Designing an antibody Fv against a nucleotidyltransferase

The target is a nucleotidyltransferase, possibly a single domain of it, and this site poses a problem of mixed chemistry. Acidic and basic patches lie around hydrophobic side chains and strand backbone, so a binder must cover nonpolar surface while satisfying the polar groups it buries.

Target sequence: MEFWSEWVIDKSFSLLKELRRRIDFILIGGWAVYFLTGALKSKDIDLIVDFENLARLRDLMSLSKTDFLRRYQARVEGVDVDIYVIHYSKFIIPTEEIVENTMRVKGFVLPAPEILLILKQEAEKSRRDSVKGQKDRTDILALLASGKVDMGKYEKLLKRYGITSFKKRLLEIIRNSRKEYEYLGARNPKEVKKLKRKLLEMVRKGGG

Starting Fv: VH: QVQLQQSGAELVRPGTSVKISCKASGYSLTITRFGWVKQRPGHGLEWIGDIGRRRGPTNYNEKFKGKATLTADTSSSTAYMQLSSLTSEDSAVYFCATGFITLRYWGQGTTLTVSS VL: DIQMTQSSSSFSVSLGDRTTITCKASEDIDEYLAWFQQKPGNAPRLLISGGYRRATGVPSRFSGSGSGKDYTLSITSLQTEDVATYYCQQDYEYPITFGGGTKLEIK

In silico complex, binder last:
Amino acid sequence: MEFWSEWVIDKSFSLLKELRRRIDFILIGGWAVYFLTGALKSKDIDLIVDFENLARLRDLMSLSKTDFLRRYQARVEGVDVDIYVIHYSKFIIPTEEIVENTMRVKGFVLPAPEILLILKQEAEKSRRDSVKGQKDRTDILALLASGKVDMGKYEKLLKRYGITSFKKRLLEIIRNSRKEYEYLGARNPKEVKKLKRKLLEMVRKGGG
Amino acid sequence: QVQLQQSGAELVRPGTSVKISCKASGYSLTITRFGWVKQRPGHGLEWIGDIGRRRGPTNYNEKFKGKATLTADTSSSTAYMQLSSLTSEDSAVYFCATGFITLRYWGQGTTLTVSS
Amino acid sequence: DIQMTQSSSSFSVSLGDRTTITCKASEDIDEYLAWFQQKPGNAPRLLISGGYRRATGVPSRFSGSGSGKDYTLSITSLQTEDVATYYCQQDYEYPITFGGGTKLEIK
């Protein structure tokens, strides 16, 4: 079961494949979560590039700039593309932390799972009361359920950047989510309860 | 503008260890990870592994686990590769390389000769 | 591990001619393929990334093509400075792997 319509997903994926052929980028956001976990596909494309690849993107699409966040945006055939630039764009953690801690998944370069989790939590925080916020919570749960997040590394990052409150919010998301578990394949309330218990135990124990 | 300068040639005996350095200079905004590549005389290229510029994880080719140890010093913009328990099979030219995603910038190479 | 095969170890080609160098991956690498040029005593030089994207400063007589498992580097109007060994490289997944190289010589 997908969160977005098949038509929207297909348009987004087609554009993602074209961009992969044209430029070098580090993939973040919903598509990064999908390639790491296999859970839910995305309608939006979120990229980190260097200045050379930003210049290539200017040749491919019409970019607008959000000065406050120091990021670029485009809308291409109904698909939203958010473009972040190393050493320039602002996240809750430095771009250097993101781009130096990467892994390769089927040709894509992704941030480490712990970093991707933090970035998803930042996005969820900014749009909590929206449909996109619900997708963010679903992606957060998918990352946790994948077993690929090292909670010790996650906690060290939270402490390093003074965002330890993210762990509390993570527990709240696990406890309070309902329909998000259905998107992850929980078929009935018993399966939801079992998965919640597993995730709570994992997060409460941390890296210990 | 990025330049990688490697330490000089080494002539060593089997069973010893050596540490090769790679210092980055110039415009560094595109450097994310340092890679290391082995080339034996007249042979092809083998990727040894890579390491994040500051605190990133190491990725090793399984063939070189236990042989190579990668480290980095952020304050000097220098990456290091230590090769241990040297044998004649370790005689090669070793390159460091870096870039945003592709290996765009390369050091000049360090020739290692292991001779009994 | 993904194996990269360059079936020809060397070519002799006339100055000004066109030549091609082939590279085969053991698995579909979705155009995550680079070409490098290496002259004796020097480090490799990046020519092509992403299967076909020329690096800055690389002459237009170099071009890359291919998809899936099969990739080609073309050199048109061969020049004396093109005498080198050419390597393909995949970065689709770890470990990063290179082809065995193809040495290009002028007749």

Every structure and binding outcome here comes from computational prediction rather than measurement. Binder residues carry the prefix HC or LC, for heavy or light chain, and unprefixed residues belong to the target. Numbering is sequential along each chain. Each step mutates the template, the best design so far, and is compared with it.

Step 1. HC F100->L is paired with LC Y94->L. The CDR-H3 phenylalanine lies against D24, F25, I26, V49, D50 and I86, while the CDR-L3 tyrosine rests on R104. The variant ranks lower. HC L100 reaches only V49 and D50, and LC L94 just grazes R104. Either loss of aromatic surface could be responsible.

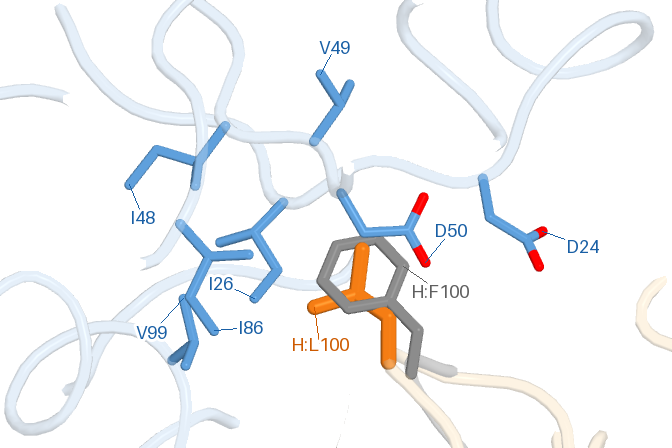
HC F100->L near I26, V49 and D50, with the old side chain gray, the new one orange and target residues blue. Dashes in these pictures mark polar contacts in a single prediction; the text counts only contacts that most of the models share.

Step 2. HC T32->N changes a CDR-H1 contact with V99, and LC E93->M replaces a CDR-L3 residue that brushes K106. Predicted affinity decreases sharply. HC N32 still meets V99, while LC M93 finds no stable partner. An amide may suit valine poorly, or the acid near K106 may be missed; the contacts leave so large a drop unexplained.

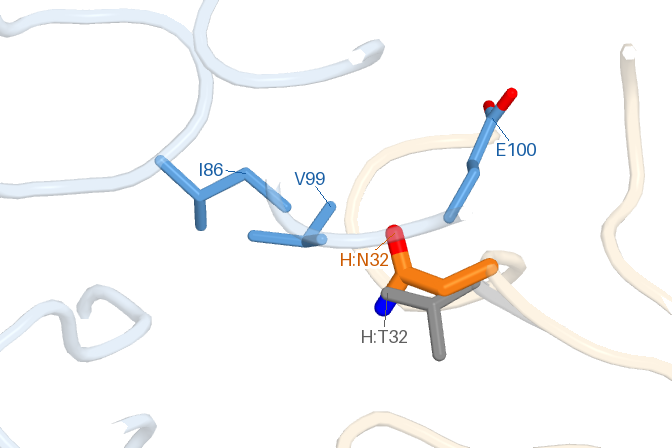
HC T32->N beside I86, V99 and E100.

Step 3. HC F100->I puts a beta-branched side chain where the ring spans I26, V49 and their neighbors. This design ranks far lower, and no reliable binding arrangement emerges. Hydrophobicity alone seems insufficient, perhaps because isoleucine is shorter and bulky near the backbone.

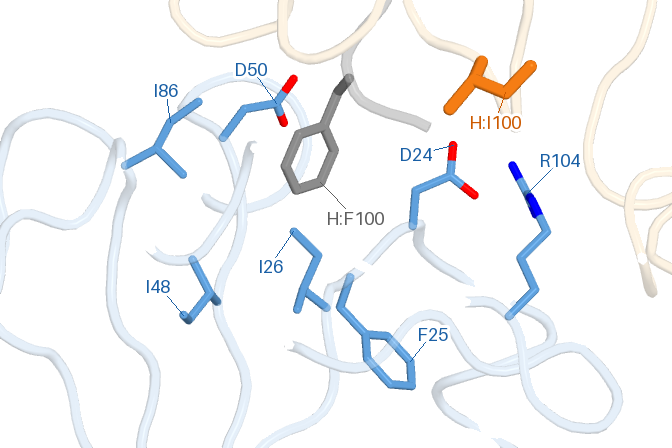
HC F100->I laid onto the template's pose, near F25, I26 and I86.

Step 4. HC F100->L now comes alone, replacing the same broadly packed ring. Predicted affinity decreases. The leucine touches only D24, suggesting that it cannot cover the patch as phenylalanine does.

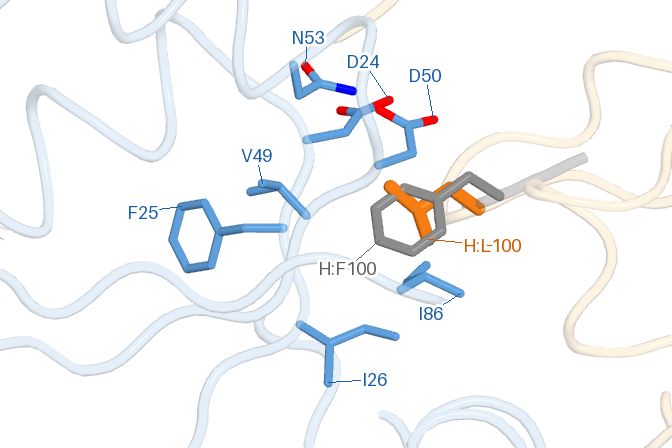
HC F100->L near D24, I26 and V49.

Step 5. In CDR-H2, HC P57->K alters a contact with N101, and HC N59->D a faint one with T102. The pair ranks lower. HC K57 stays on N101, HC D59 has no lasting contact, and HC R53 and HC R54 stop packing on E100. The new charges may unsettle the loop, though their effects cannot be separated.

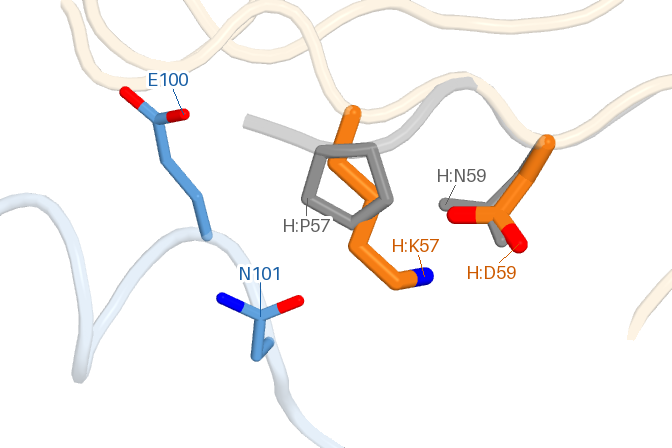
HC P57->K and HC N59->D near E100 and N101, with the old binder laid onto the new pose.

Step 6. LC D91->K reverses a CDR-L3 charge. The aspartate packs on R104, forming a salt bridge and a backbone hydrogen bond with it. The variant ranks higher and becomes the template. LC K91 keeps the packing and backbone bond despite facing a like charge, LC Y94 gains a hydrogen bond to the R104 backbone, and HC T32 reaches E100. Charge pairing cannot explain this result; a better-seated loop might.

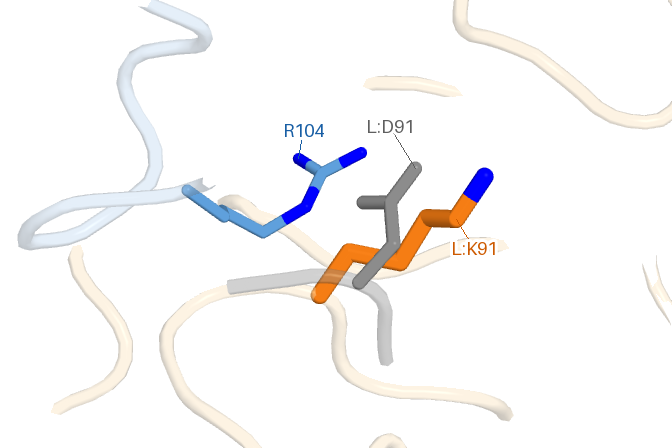
LC D91->K beside R104.

Step 7. LC Y32->D removes a CDR-L1 ring lying on R20 and G107. Predicted affinity is essentially unchanged, so the template stays. LC D32 retains only G107, while LC D30 gains a salt bridge with K17, possibly offsetting the lost packing.

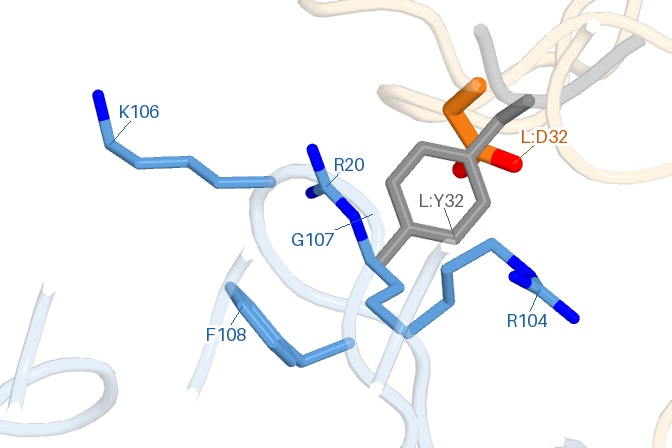
LC Y32->D near R20 and G107.

Step 8. LC Y92->K and LC Y94->W replace tyrosines in CDR-L3. The first packs on K106 and pairs backbones with G107; the second packs on R104 and bonds to its backbone. The design ranks far lower. LC K92 hardly reaches G107, and LC W94 keeps its packing without the hydrogen bond. Lost backbone bonding and extra positive charge near K106 are both plausible causes.

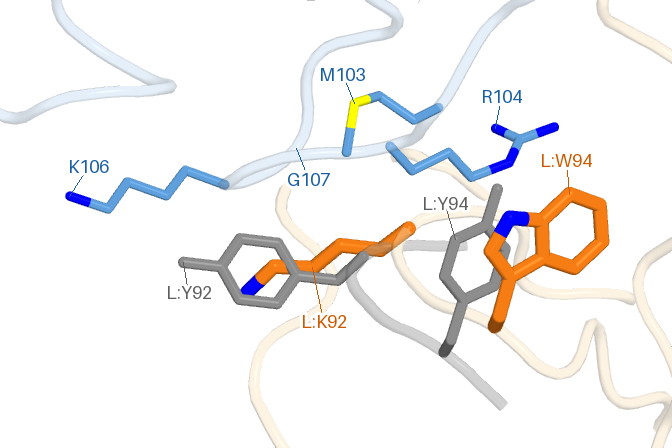
LC Y92->K and LC Y94->W near R104, K106 and G107.

Step 9. HC F100->L is combined with LC E31->G, removing both the ring over I26 and V49 and a CDR-L1 salt bridge to R21. Predicted affinity falls steeply, and the complex cannot be modelled with confidence. Weakening separate anchors together may be too costly.

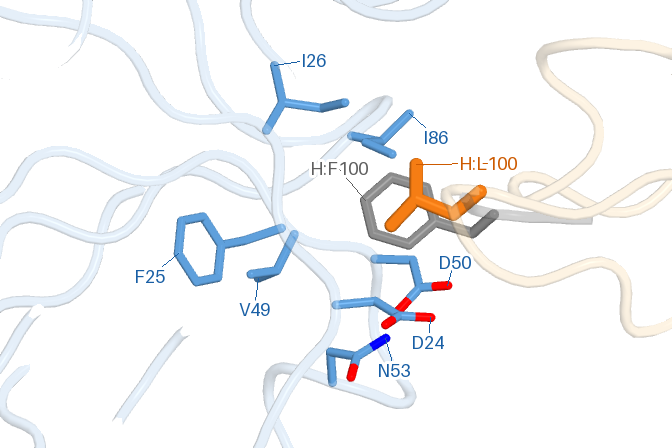
HC F100->L near D24, I26 and V49.

Step 10. HC I101->T changes a CDR-H3 residue touching D24, F25, I26 and V109, and LC Y32->Q replaces the ring on R20 and G107. Predicted affinity increases, and both mutations enter the template. HC T101 packs on V109 and makes a backbone hydrogen bond to R104, while LC Q32 preserves the tyrosine's contacts. Elsewhere, LC D30 pairs with K17, LC T56 bonds to E52, and LC Y94 reaches M103. Smaller polar residues may let the Fv settle better, but neither mutation can take sole credit.

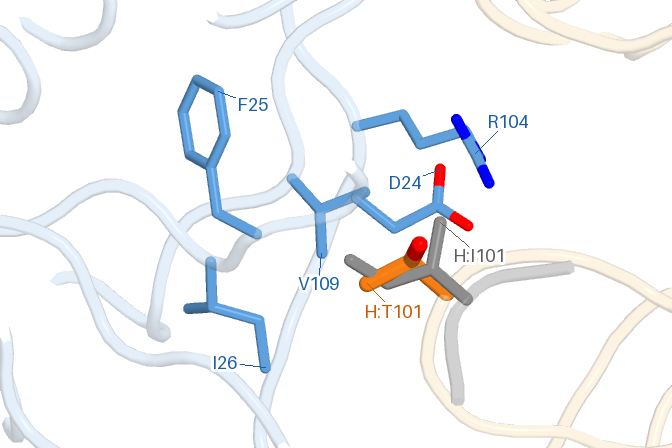
HC I101->T near F25, R104 and V109.

Step 11. HC P57->K again replaces the proline on N101, now with HC T102->S in CDR-H3, where threonine skims D24 and R104. The ranking holds about level, and neither is kept. HC K57 bonds to N101 through its backbone and extends across T102, M103 and A112; HC S102 still skims D24. A wider footprint need not pay, perhaps because ordering a flexible lysine has a cost.

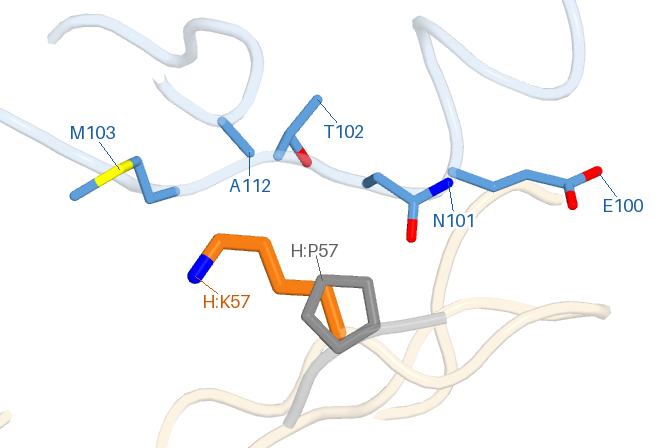
HC P57->K beside N101, T102, M103 and A112.

Step 12. LC Y92->D replaces a residue that packs on K106 and pairs its backbone with K106 and G107. The variant ranks lower. Those contacts survive and the aspartate adds a bond to the G107 backbone, although LC T56 loses E52. The ring may offer surface that a small acid cannot, but the contacts give no clear answer.

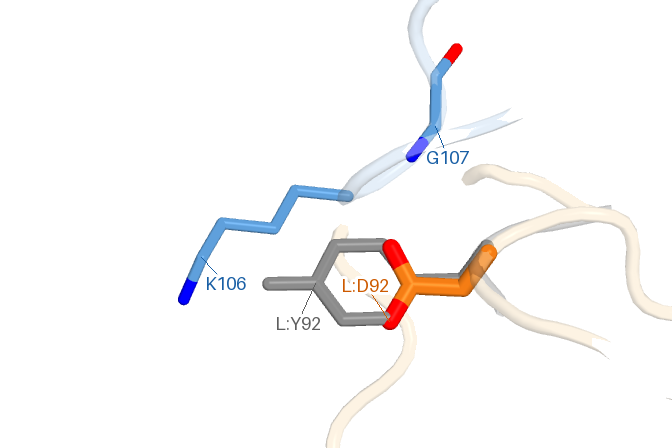
LC Y92->D beside K106 and G107.

Step 13. HC R53->N changes a CDR-H2 residue resting on E100, and HC T101->Q lengthens the residue that touches V109 and bonds to R104. Predicted affinity decreases. HC N53 makes a backbone bond to E100, but HC R54 loses its salt bridge there. HC Q101 gains D24 and F25 while giving up R104. The lost polar links probably outweigh the new contacts.

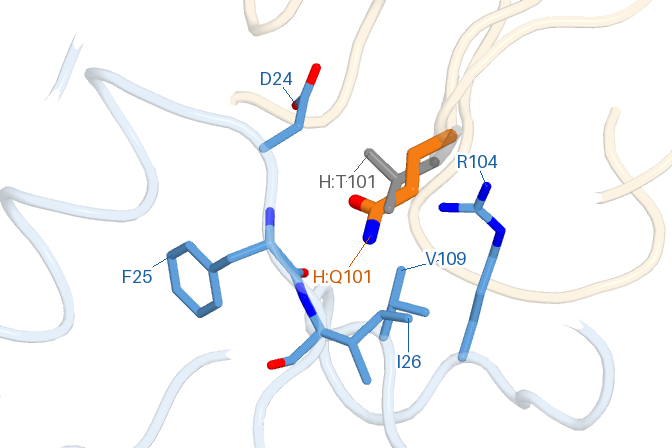
HC T101->Q near D24, F25, R104 and V109.

Step 14. LC A55->Q enlarges a CDR-L2 residue with no regular target contact. The design ranks about the same and is set aside. Glutamine also finds no partner, which probably explains the indifference, even though LC Y52 loses hold of R21.

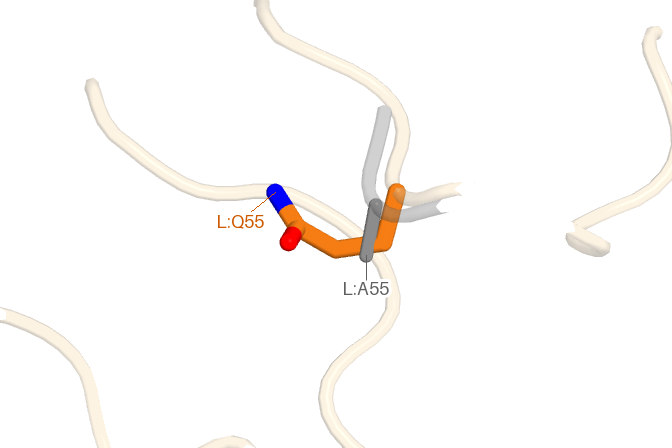
LC A55->Q, with no target residue close enough to draw.

Step 15. HC I31->S changes a CDR-H1 residue that sits clear of the target, and HC T102->S revisits the light contact with D24 and R104. Predicted affinity scarcely moves, leaving the template in place. HC S31 stays clear and HC S102 brushes D24, so both positions appear peripheral.

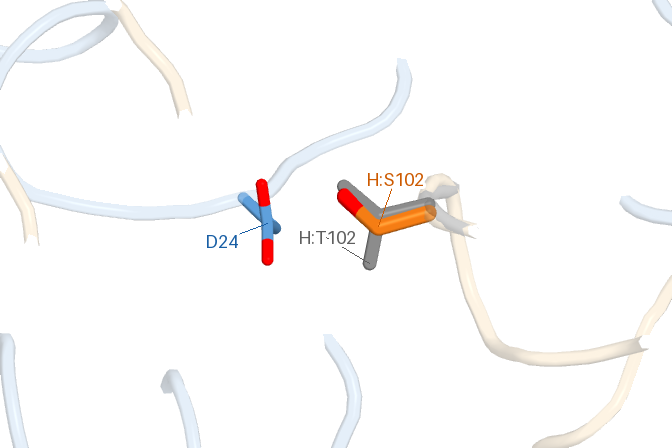
HC T102->S near D24.

Step 16. HC R54->L removes a CDR-H2 arginine that packs on E96 and E100 and forms a salt bridge with the latter. The ranking is comparable, and the template remains. Leucine keeps E96 and makes a backbone bond to E100, while HC R53 takes over the salt bridge, apparently covering for its neighbor.

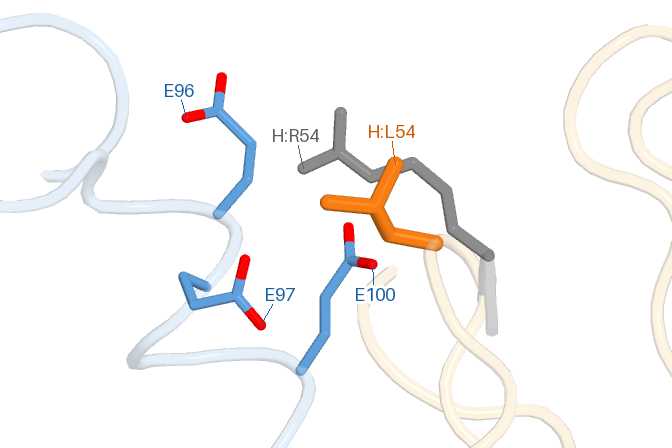
HC R54->L near E96, E97 and E100.

Step 17. HC F100->L accompanies HC R104->L in CDR-H3. The ring now contacts D24, I26, V49 and D50, and the arginine pairs with E52. Predicted affinity stays roughly constant, and neither mutation is adopted. HC L100 holds D24 and I26, HC L104 has no steady partner, and HC T101 picks up D24. The cost of leucine at HC 100 thus seems to depend on its surroundings, though the contacts do not show why.

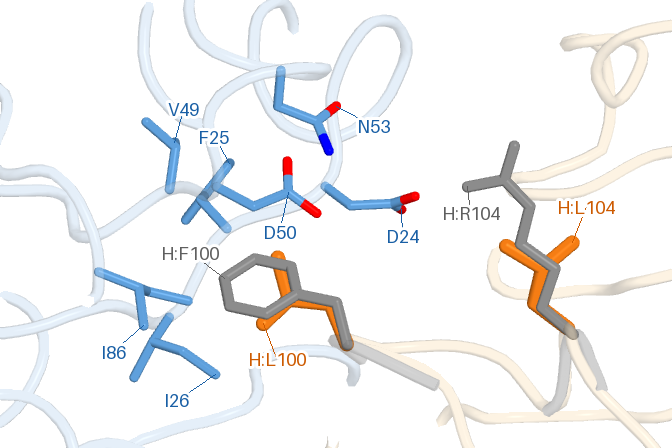
HC F100->L and HC R104->L, with D24, I26, V49 and D50 nearby.

The best design is the template from step 10, carrying LC D91->K, HC I101->T and LC Y32->Q. It ranks far higher than the starting Fv, and its interface is predicted with confidence.

Final Fv: VH: QVQLQQSGAELVRPGTSVKISCKASGYSLTITRFGWVKQRPGHGLEWIGDIGRRRGPTNYNEKFKGKATLTADTSSSTAYMQLSSLTSEDSAVYFCATGFTTLRYWGQGTTLTVSS VL: DIQMTQSSSSFSVSLGDRTTITCKASEDIDEQLAWFQQKPGNAPRLLISGGYRRATGVPSRFSGSGSGKDYTLSITSLQTEDVATYYCQQKYEYPITFGGGTKLEIK

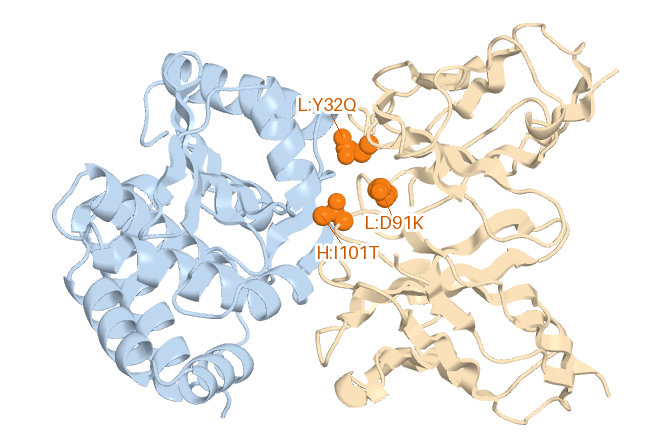
The final complex, with the target pale blue, the binder pale orange and mutated side chains as orange spheres.

The predictions favor phenylalanine at HC 100 over the I26 and V49 patch, and tyrosines at LC 92 and LC 94 along the stretch from M103 to G107. Around R104, they favor backbone hydrogen bonding, with lysine preferred to aspartate at LC 91. Threonine at HC 101 and glutamine at LC 32 are favored as a pair. At the edges, the best model sets CDR-H2 arginines against E97 and E100, and the acids LC D30 and LC E31 against K17, R20 and R21, though HC R54 is replaceable.

The predictions argue against isoleucine at HC 100, usually against leucine there, and against charged replacements for LC Y92. They also disfavor combining HC T32->N with LC E93->M, or HC R53->N with HC T101->Q, and show little return from changing HC 31, HC 102 or LC 55.